# Designing a minibinder for a Rhipicephalinae gamma-glutamylaminecyclotransferase-like protein

The target is a gamma-glutamylaminecyclotransferase-like protein from Rhipicephalinae.

Target sequence: MRKCARRTSFDFAFVCQRRCLLVPAALAQDTHSVFVYGTLKIGESHHFFLEDPENGRATLLGNAETIDEWPLVVVPSSGIPYLIPAKGEGYRVMGEVYTVDDDMLAKLDEIESVPDRYYREELDVQLLDQPDDSEGPFKAWNYFATHYEEMLQLPYISNFTTN

Starting binder sequence: DPNEEKAKKYLEEILEMIKNGASDKDIEKVLLKLVKVAIKSEKYVLFVKKYLNGLDSSEDSKKLMKTVYKFMFDYFKANGKKELKNLVF

Modelled complex:
Amino acid sequence: MRKCARRTSFDFAFVCQRRCLLVPAALAQDTHSVFVYGTLKIGESHHFFLEDPENGRATLLGNAETIDEWPLVVVPSSGIPYLIPAKGEGYRVMGEVYTVDDDMLAKLDEIESVPDRYYREELDVQLLDQPDDSEGPFKAWNYFATHYEEMLQLPYISNFTTN
Amino acid sequence: DPNEEKAKKYLEEILEMIKNGASDKDIEKVLLKLVKVAIKSEKYVLFVKKYLNGLDSSEDSKKLMKTVYKFMFDYFKANGKKELKNLVF
């Protein structure tokens, strides 16, 4: 059950009232923005991890693109995409941003085998479907390959899909 | 290769069980057989991954993929198979 909260609380002097039956009000410090570019995207093989309430909460914020250029490669033997921390190389990378709670962030770290296989670091992203968004770019967590030197000869792409 | 043939047989069996509405308990028994074959070698884990990623977009195929990947993740985690986990996920 992935449900959502609509209005979680009112903080006024006389009465504080909670109307969330299944999802308590999100704590701002417990809500993280995460940019996903690979198998966790909608329509990809591992997206189900984000939908499973046993893992925590994840809410799609929207389609997004990195502000900076990064190499995104696909390792042929595994089909796994990796973002390489070589800023200014490659392309602006397309993906999705989710807001997640602490439980889901810890689960994502587990899925990505942090810190051995990937490490988590913030990068600048921009939502694509909000042309009137005056706030501009924002930082989101993302997973960079920890060991990438042998990947640098692979073709760089801007958008991972397994059509 | 007899292990690849076993894995393919189990994957086909699970798909048929999904199509026929078999219980989760019965499907889990075959999932366990599949995973015990796959963990014998990285080669077989990759064979299963290639099979799943090559499925069509039917609802039964999507359910097979989700069901097998979820079971594999939980099994590899519970049994300390970090290298095999990293190969798939």

All structures and binding effects described here are computed, not measured.

## Trial 1: F73Y

What happens when the binder's F73, in helix 4, gains a hydroxyl group through F73Y?

Result: Computed binding goes down sharply. F73 packs against the target's F49, K107, E110 and I111, whereas the tyrosine variant cannot be placed on the target with confidence. The hydroxyl may lack room or a hydrogen-bonding partner there. The starting design remains the reference, the best design so far.

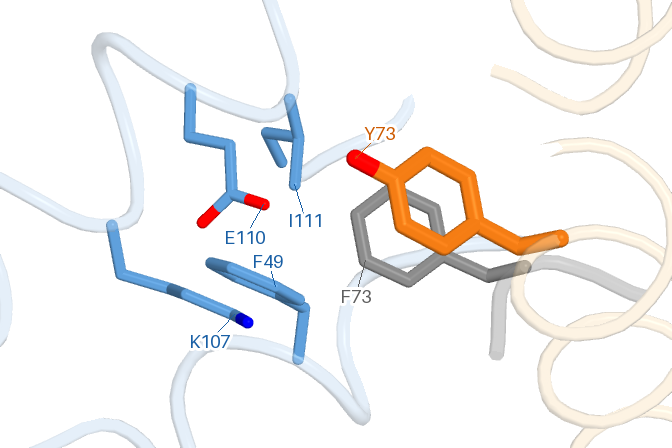
F73Y near target F49, K107, E110 and I111, with the old side chain in gray, the new one in orange and target residues in blue. The close-ups each come from a single predicted structure, whose polar contacts are dashed; the description keeps to bonds found in a majority of the models.

## Trial 2: N86D

How does a negative charge fare in the binder's helix 5, with N86D?

Result: The mutation is expected to enhance affinity. N86 hydrogen-bonds to target S113 and rests against R117. Aspartate keeps both contacts and adds a salt bridge and a backbone hydrogen bond with R117. The gain probably comes from complementing the arginine's charge with almost no change in shape. N86D enters the reference.

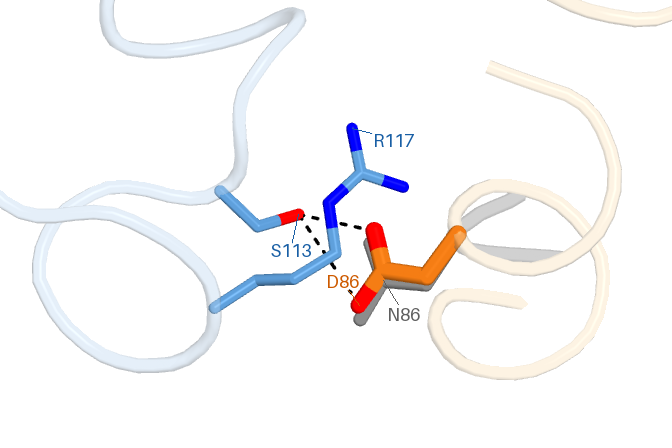
N86D with target S113 and R117.

## Trial 3: F89V

What does F89V do at the binder's C-terminal residue?

Result: The calculation strongly disfavors it. F89 lies against target H46 and F49 and makes a backbone hydrogen bond with R117. With valine, no reliable binding arrangement emerges. A short, branched side chain probably cannot replace the ring's broad contact with two aromatic residues. F89 stays.

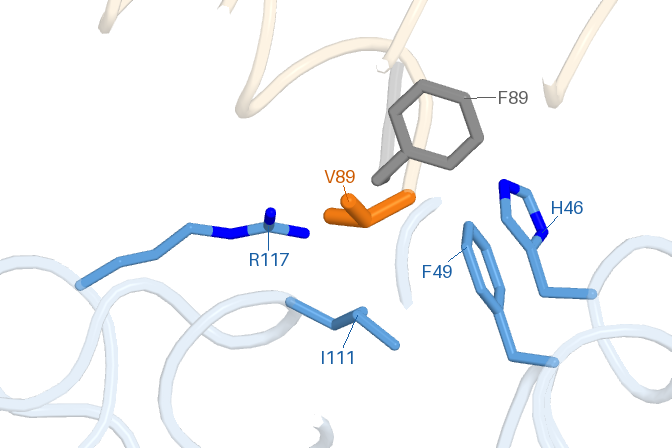
F89V with target H46, F49, I111 and R117.

## Trial 4: K82F

What follows when K82F replaces a charge with a ring in the binder's helix 5?

Result: This is expected to hurt binding badly. K82 packs against target D116 and forms a salt bridge with it, while the variant's position on the target is uncertain. Phenylalanine offers a carboxylate no charged partner, which plausibly explains the loss. The reference keeps K82.

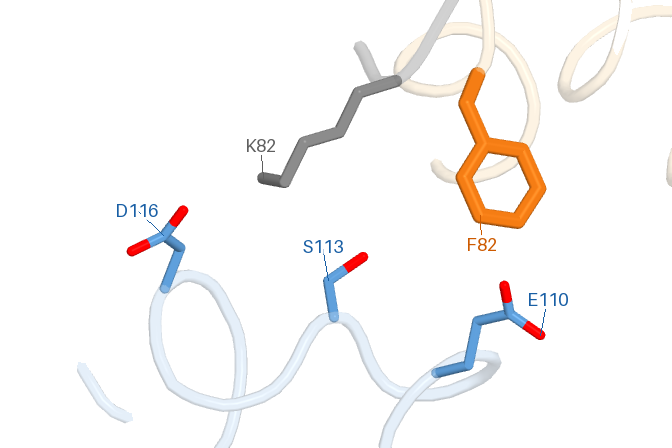
K82F with target E110, S113 and D116.

## Trial 5: F73Y

How does F73Y fare now that the binder carries D86?

Result: Again, computed binding falls steeply. This time there is a structure to interpret: of phenylalanine's four target partners, tyrosine retains only I111. Binder F89 picks up contact with I111, but K49 loses its hydrogen bond to the target's S78 backbone, K77 its packing against E110, and K85 its bond to the E110 backbone. Accommodating the hydroxyl seems to disturb the wider interface. The reference is unchanged.

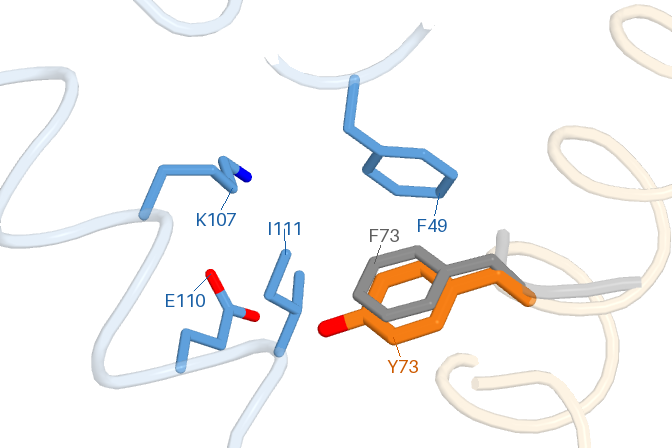
F73Y with target F49, K107, E110 and I111.

## Trial 6: K77N

What is the effect of a shorter, neutral side chain in the binder's helix 4, through K77N?

Result: Predicted affinity is about the same. K77 packs against target E110 and forms a salt bridge with it, but also sits near the like-charged target K107. Asparagine replaces all this with a hydrogen bond to E110, and binder K85 loses a bond to the target's I111 backbone. Relief from repulsion may offset the lost attraction. The reference retains K77.

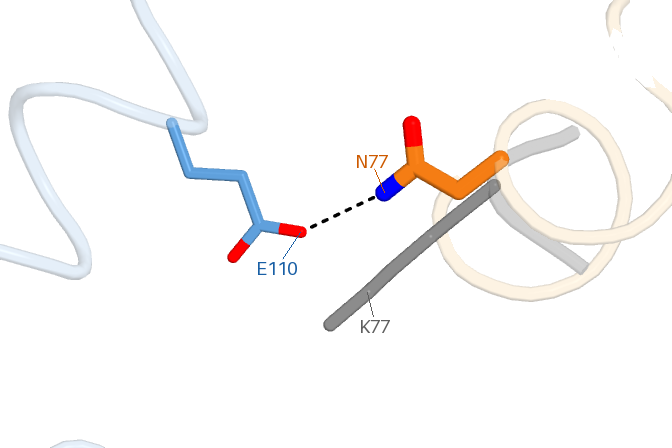
K77N with target E110.

## Trial 7: F73V

What if binder position 73 stays nonpolar but shrinks, with F73V?

Result: The mutation is expected to reduce affinity. Valine only grazes target I111 and loses the ring's packing against F49, K107 and E110. Binder F89 gains contact with target L40 and I111, but K77 no longer packs against E110 and K85 loses its bond to that residue's backbone. Nonpolar character alone appears insufficient without the reach of a ring. F73 remains.

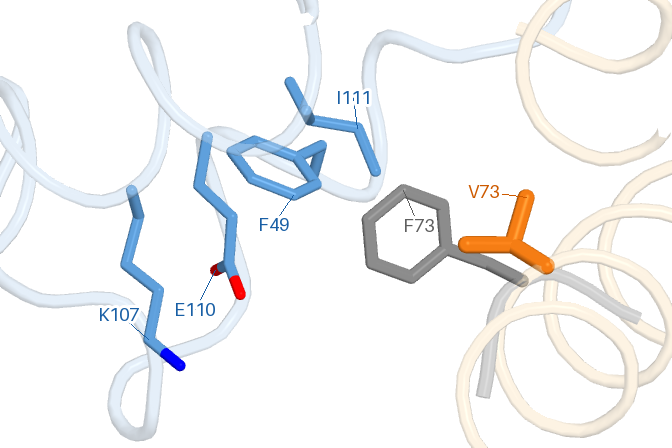
F73V with target F49, K107, E110 and I111.

## Trial 8: K85Y

How does the binder respond to K85Y, an aromatic substitution in helix 5?

Result: Computed binding goes up. K85 hydrogen-bonds to target S113 and the backbones of E110 and I111, whereas tyrosine keeps only the I111 bond. Binder K77 trades its salt bridge and packing with E110 for a bond to that residue's backbone, and D86 loses its bond to S113.

These contacts do not explain the gain, although removing a positive charge near target R117 might contribute. K85Y joins N86D in the reference.

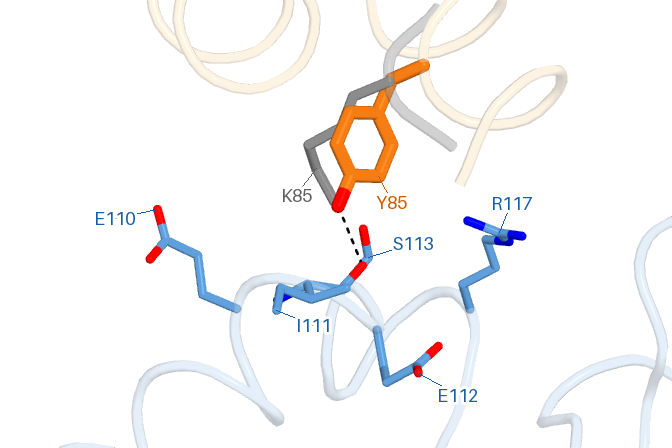
K85Y with target E110, I111, E112, S113 and R117.

## Trial 9: F73R

What comes of a long, charged side chain at binder position 73, with F73R?

Result: A large drop in affinity is predicted. The ring's packing against target F49, K107, E110 and I111 gives way to a complex with no dependable geometry. Arginine could in principle pair with E110, but its charge probably suits neither the nonpolar F49 and I111 nor the positive K107. The reference keeps phenylalanine.

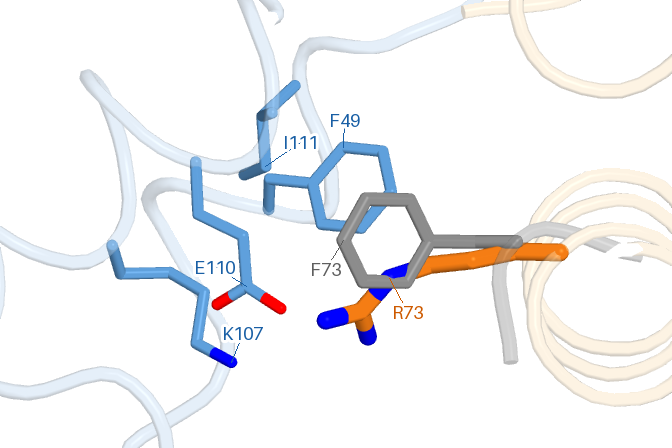
F73R with target F49, K107, E110 and I111.

## Trial 10: D86F

What happens when D86F puts a ring at binder position 86?

Result: The change is heavily disfavored by the calculation. Phenylalanine packs against target S113 and R117 and makes a backbone hydrogen bond with R117, but aspartate's salt bridge is gone. Binder F73 also loses its packing against target E110, and K77 its bond to the E110 backbone. Both the missing charge and the added bulk may matter. D86 stays.

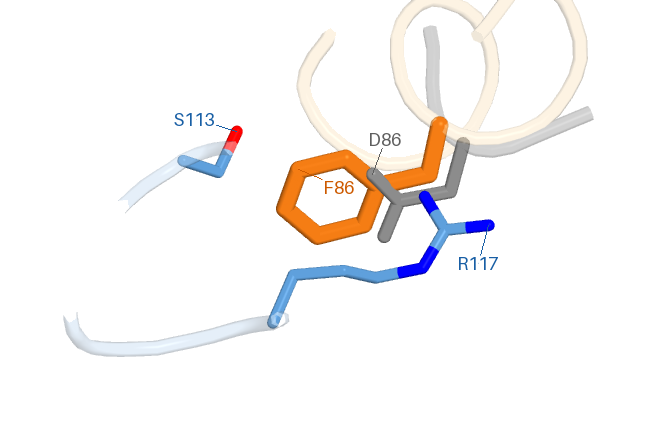
D86F with target S113 and R117.

## Trial 11: F89Y

What does an added hydroxyl do to the binder's terminal ring in F89Y?

Result: It is expected to hurt considerably. F89 packs against target H46 and F49, but the tyrosine variant yields no trustworthy placement. Together with F89V, this suggests a site that needs a ring yet tolerates little extra length or polarity. F89 is retained.

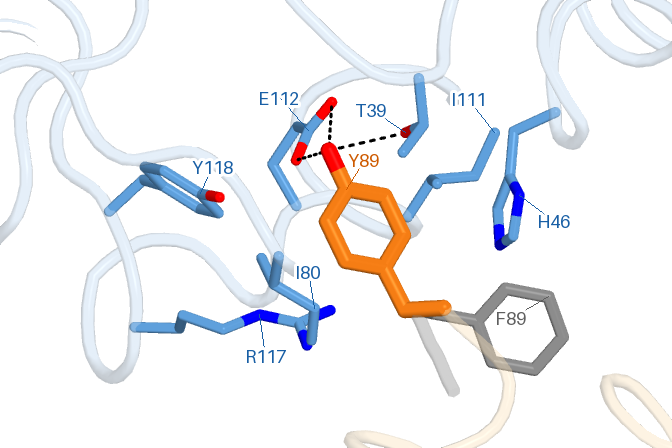
F89Y with target T39, H46, I80, I111, E112, R117 and Y118.

## Trial 12: L87Q

How does the polar substitution L87Q in the binder's helix 5 play out?

Result: Computed binding goes far down. Leucine and glutamine both just brush target S78 and I80, so direct contacts say little about why.

Helix 4 changes more. Binder Y69 replaces M65 against target S45, and F73 loses contact with K107. Binder K77 exchanges its bond to the E110 backbone for a salt bridge and approaches the like-charged K107. Leucine may help hold the binding helices in position, and it stays in the reference.

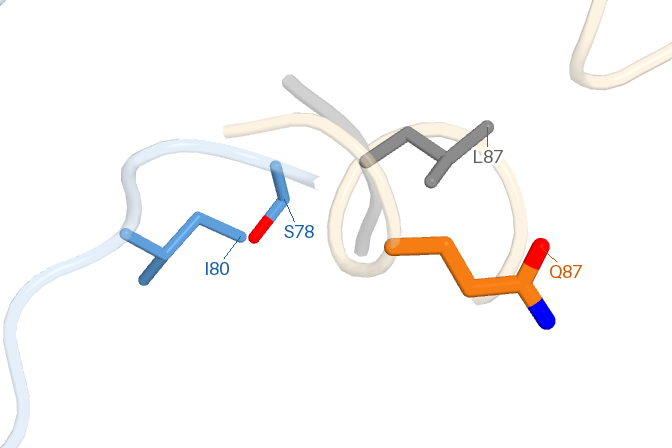
L87Q with target S78 and I80.

## Trial 13: D86P

What does proline do at binder position 86, through D86P?

Result: The mutation is expected to reduce affinity greatly. D86 packs against target R117 and pairs with its charge, while the proline variant has no convincing bound structure. Proline lacks both that charge and a backbone NH, so it may also distort helix 5. The reference is unchanged.

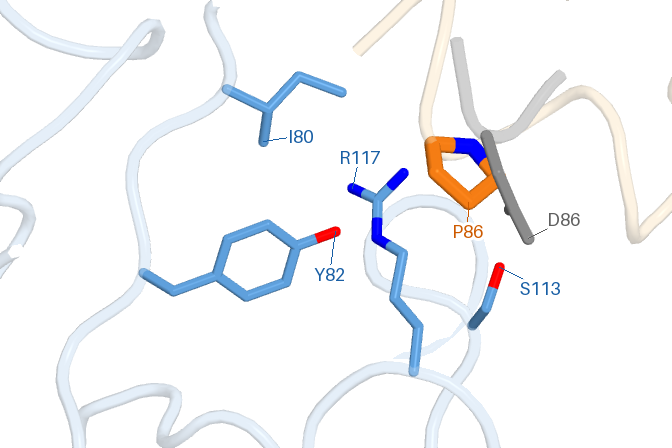
D86P with target I80, Y82, S113 and R117.

## Trial 14: L46A

What is the effect of trimming a side chain in the binder's helix 3 with L46A?

Result: Predicted binding suffers a large loss. Leucine makes only marginal contact with target S77, and alanine has no consistent target contact. So small a difference hardly accounts for the outcome, and leucine may instead support the binder's own packing. L46 is kept.

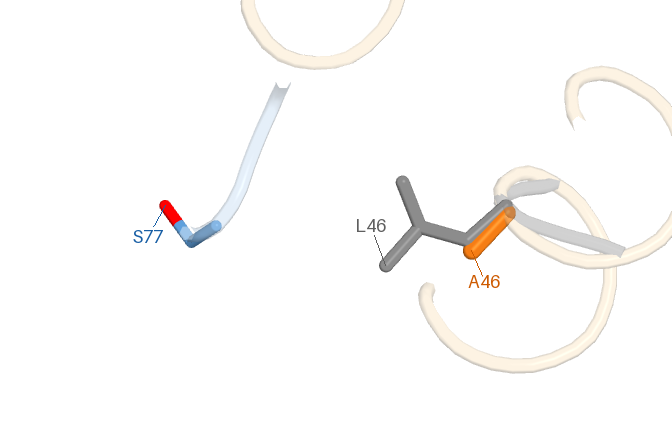
L46A with target S77.

## Trial 15: L32D

What happens when L32D introduces an acidic residue into the binder's helix 2?

Result: The calculation favors it. Neither leucine nor aspartate maintains contact with the target, so the interface contacts offer no explanation. An effect on the binder's conformation or overall charge is possible. L32D enters the reference.

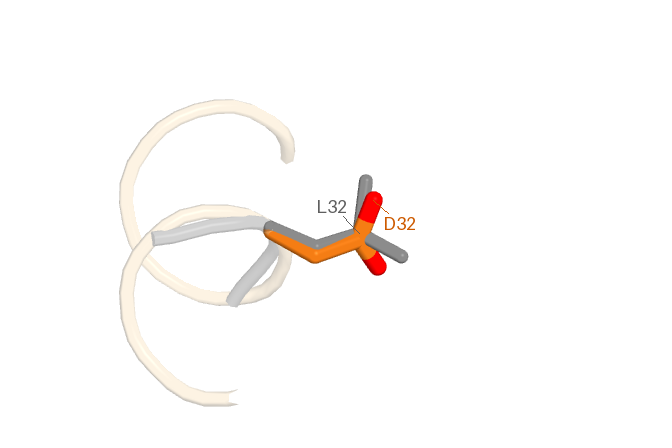
L32D, with no target residue close enough to be drawn.

## What the predictions favor

The best design combines L32D, K85Y and N86D. Its computed binding is far better than that of the starting design, and its interface is predicted with confidence.

Final binder sequence: DPNEEKAKKYLEEILEMIKNGASDKDIEKVLDKLVKVAIKSEKYVLFVKKYLNGLDSSEDSKKLMKTVYKFMFDYFKANGKKELYDLVF

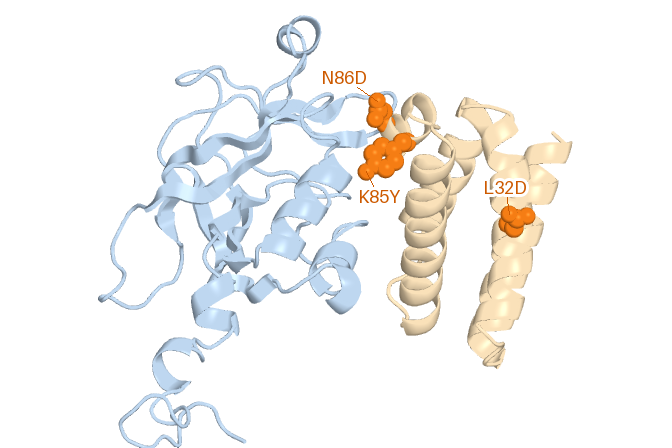
The final complex, with the target in pale blue, the binder in pale orange and side chains that differ from the start as orange spheres.

The predictions favor phenylalanine at two binder positions: F73 against target F49, K107, E110 and I111, and F89 against target H46 and F49. Tyrosine and valine are disfavored at both, as is arginine at 73.

Along helix 5, they favor complementary charges, with binder K82 facing target D116 and binder D86 facing target R117. Phenylalanine at either position, or proline at 86, is expected to be costly. Tyrosine, bonded to the target's I111 backbone, is preferred to lysine at 85. Position 77 appears more permissive, with lysine and asparagine faring similarly beside target E110.

Other modelled contacts are untested by mutation. In helix 4, binder M65 packs against target S45, K66 against F48, and Y69 against H46 and F48, while K70 forms salt bridges with D52 and E54. Binder K49 bonds to the target's S78 backbone, and the binder's V88 backbone to target H46.

Residues with little or no target contact also count. The predictions favor aspartate at binder position 32 and leucine at 46 and 87, where alanine and glutamine, respectively, are expected to weaken binding sharply.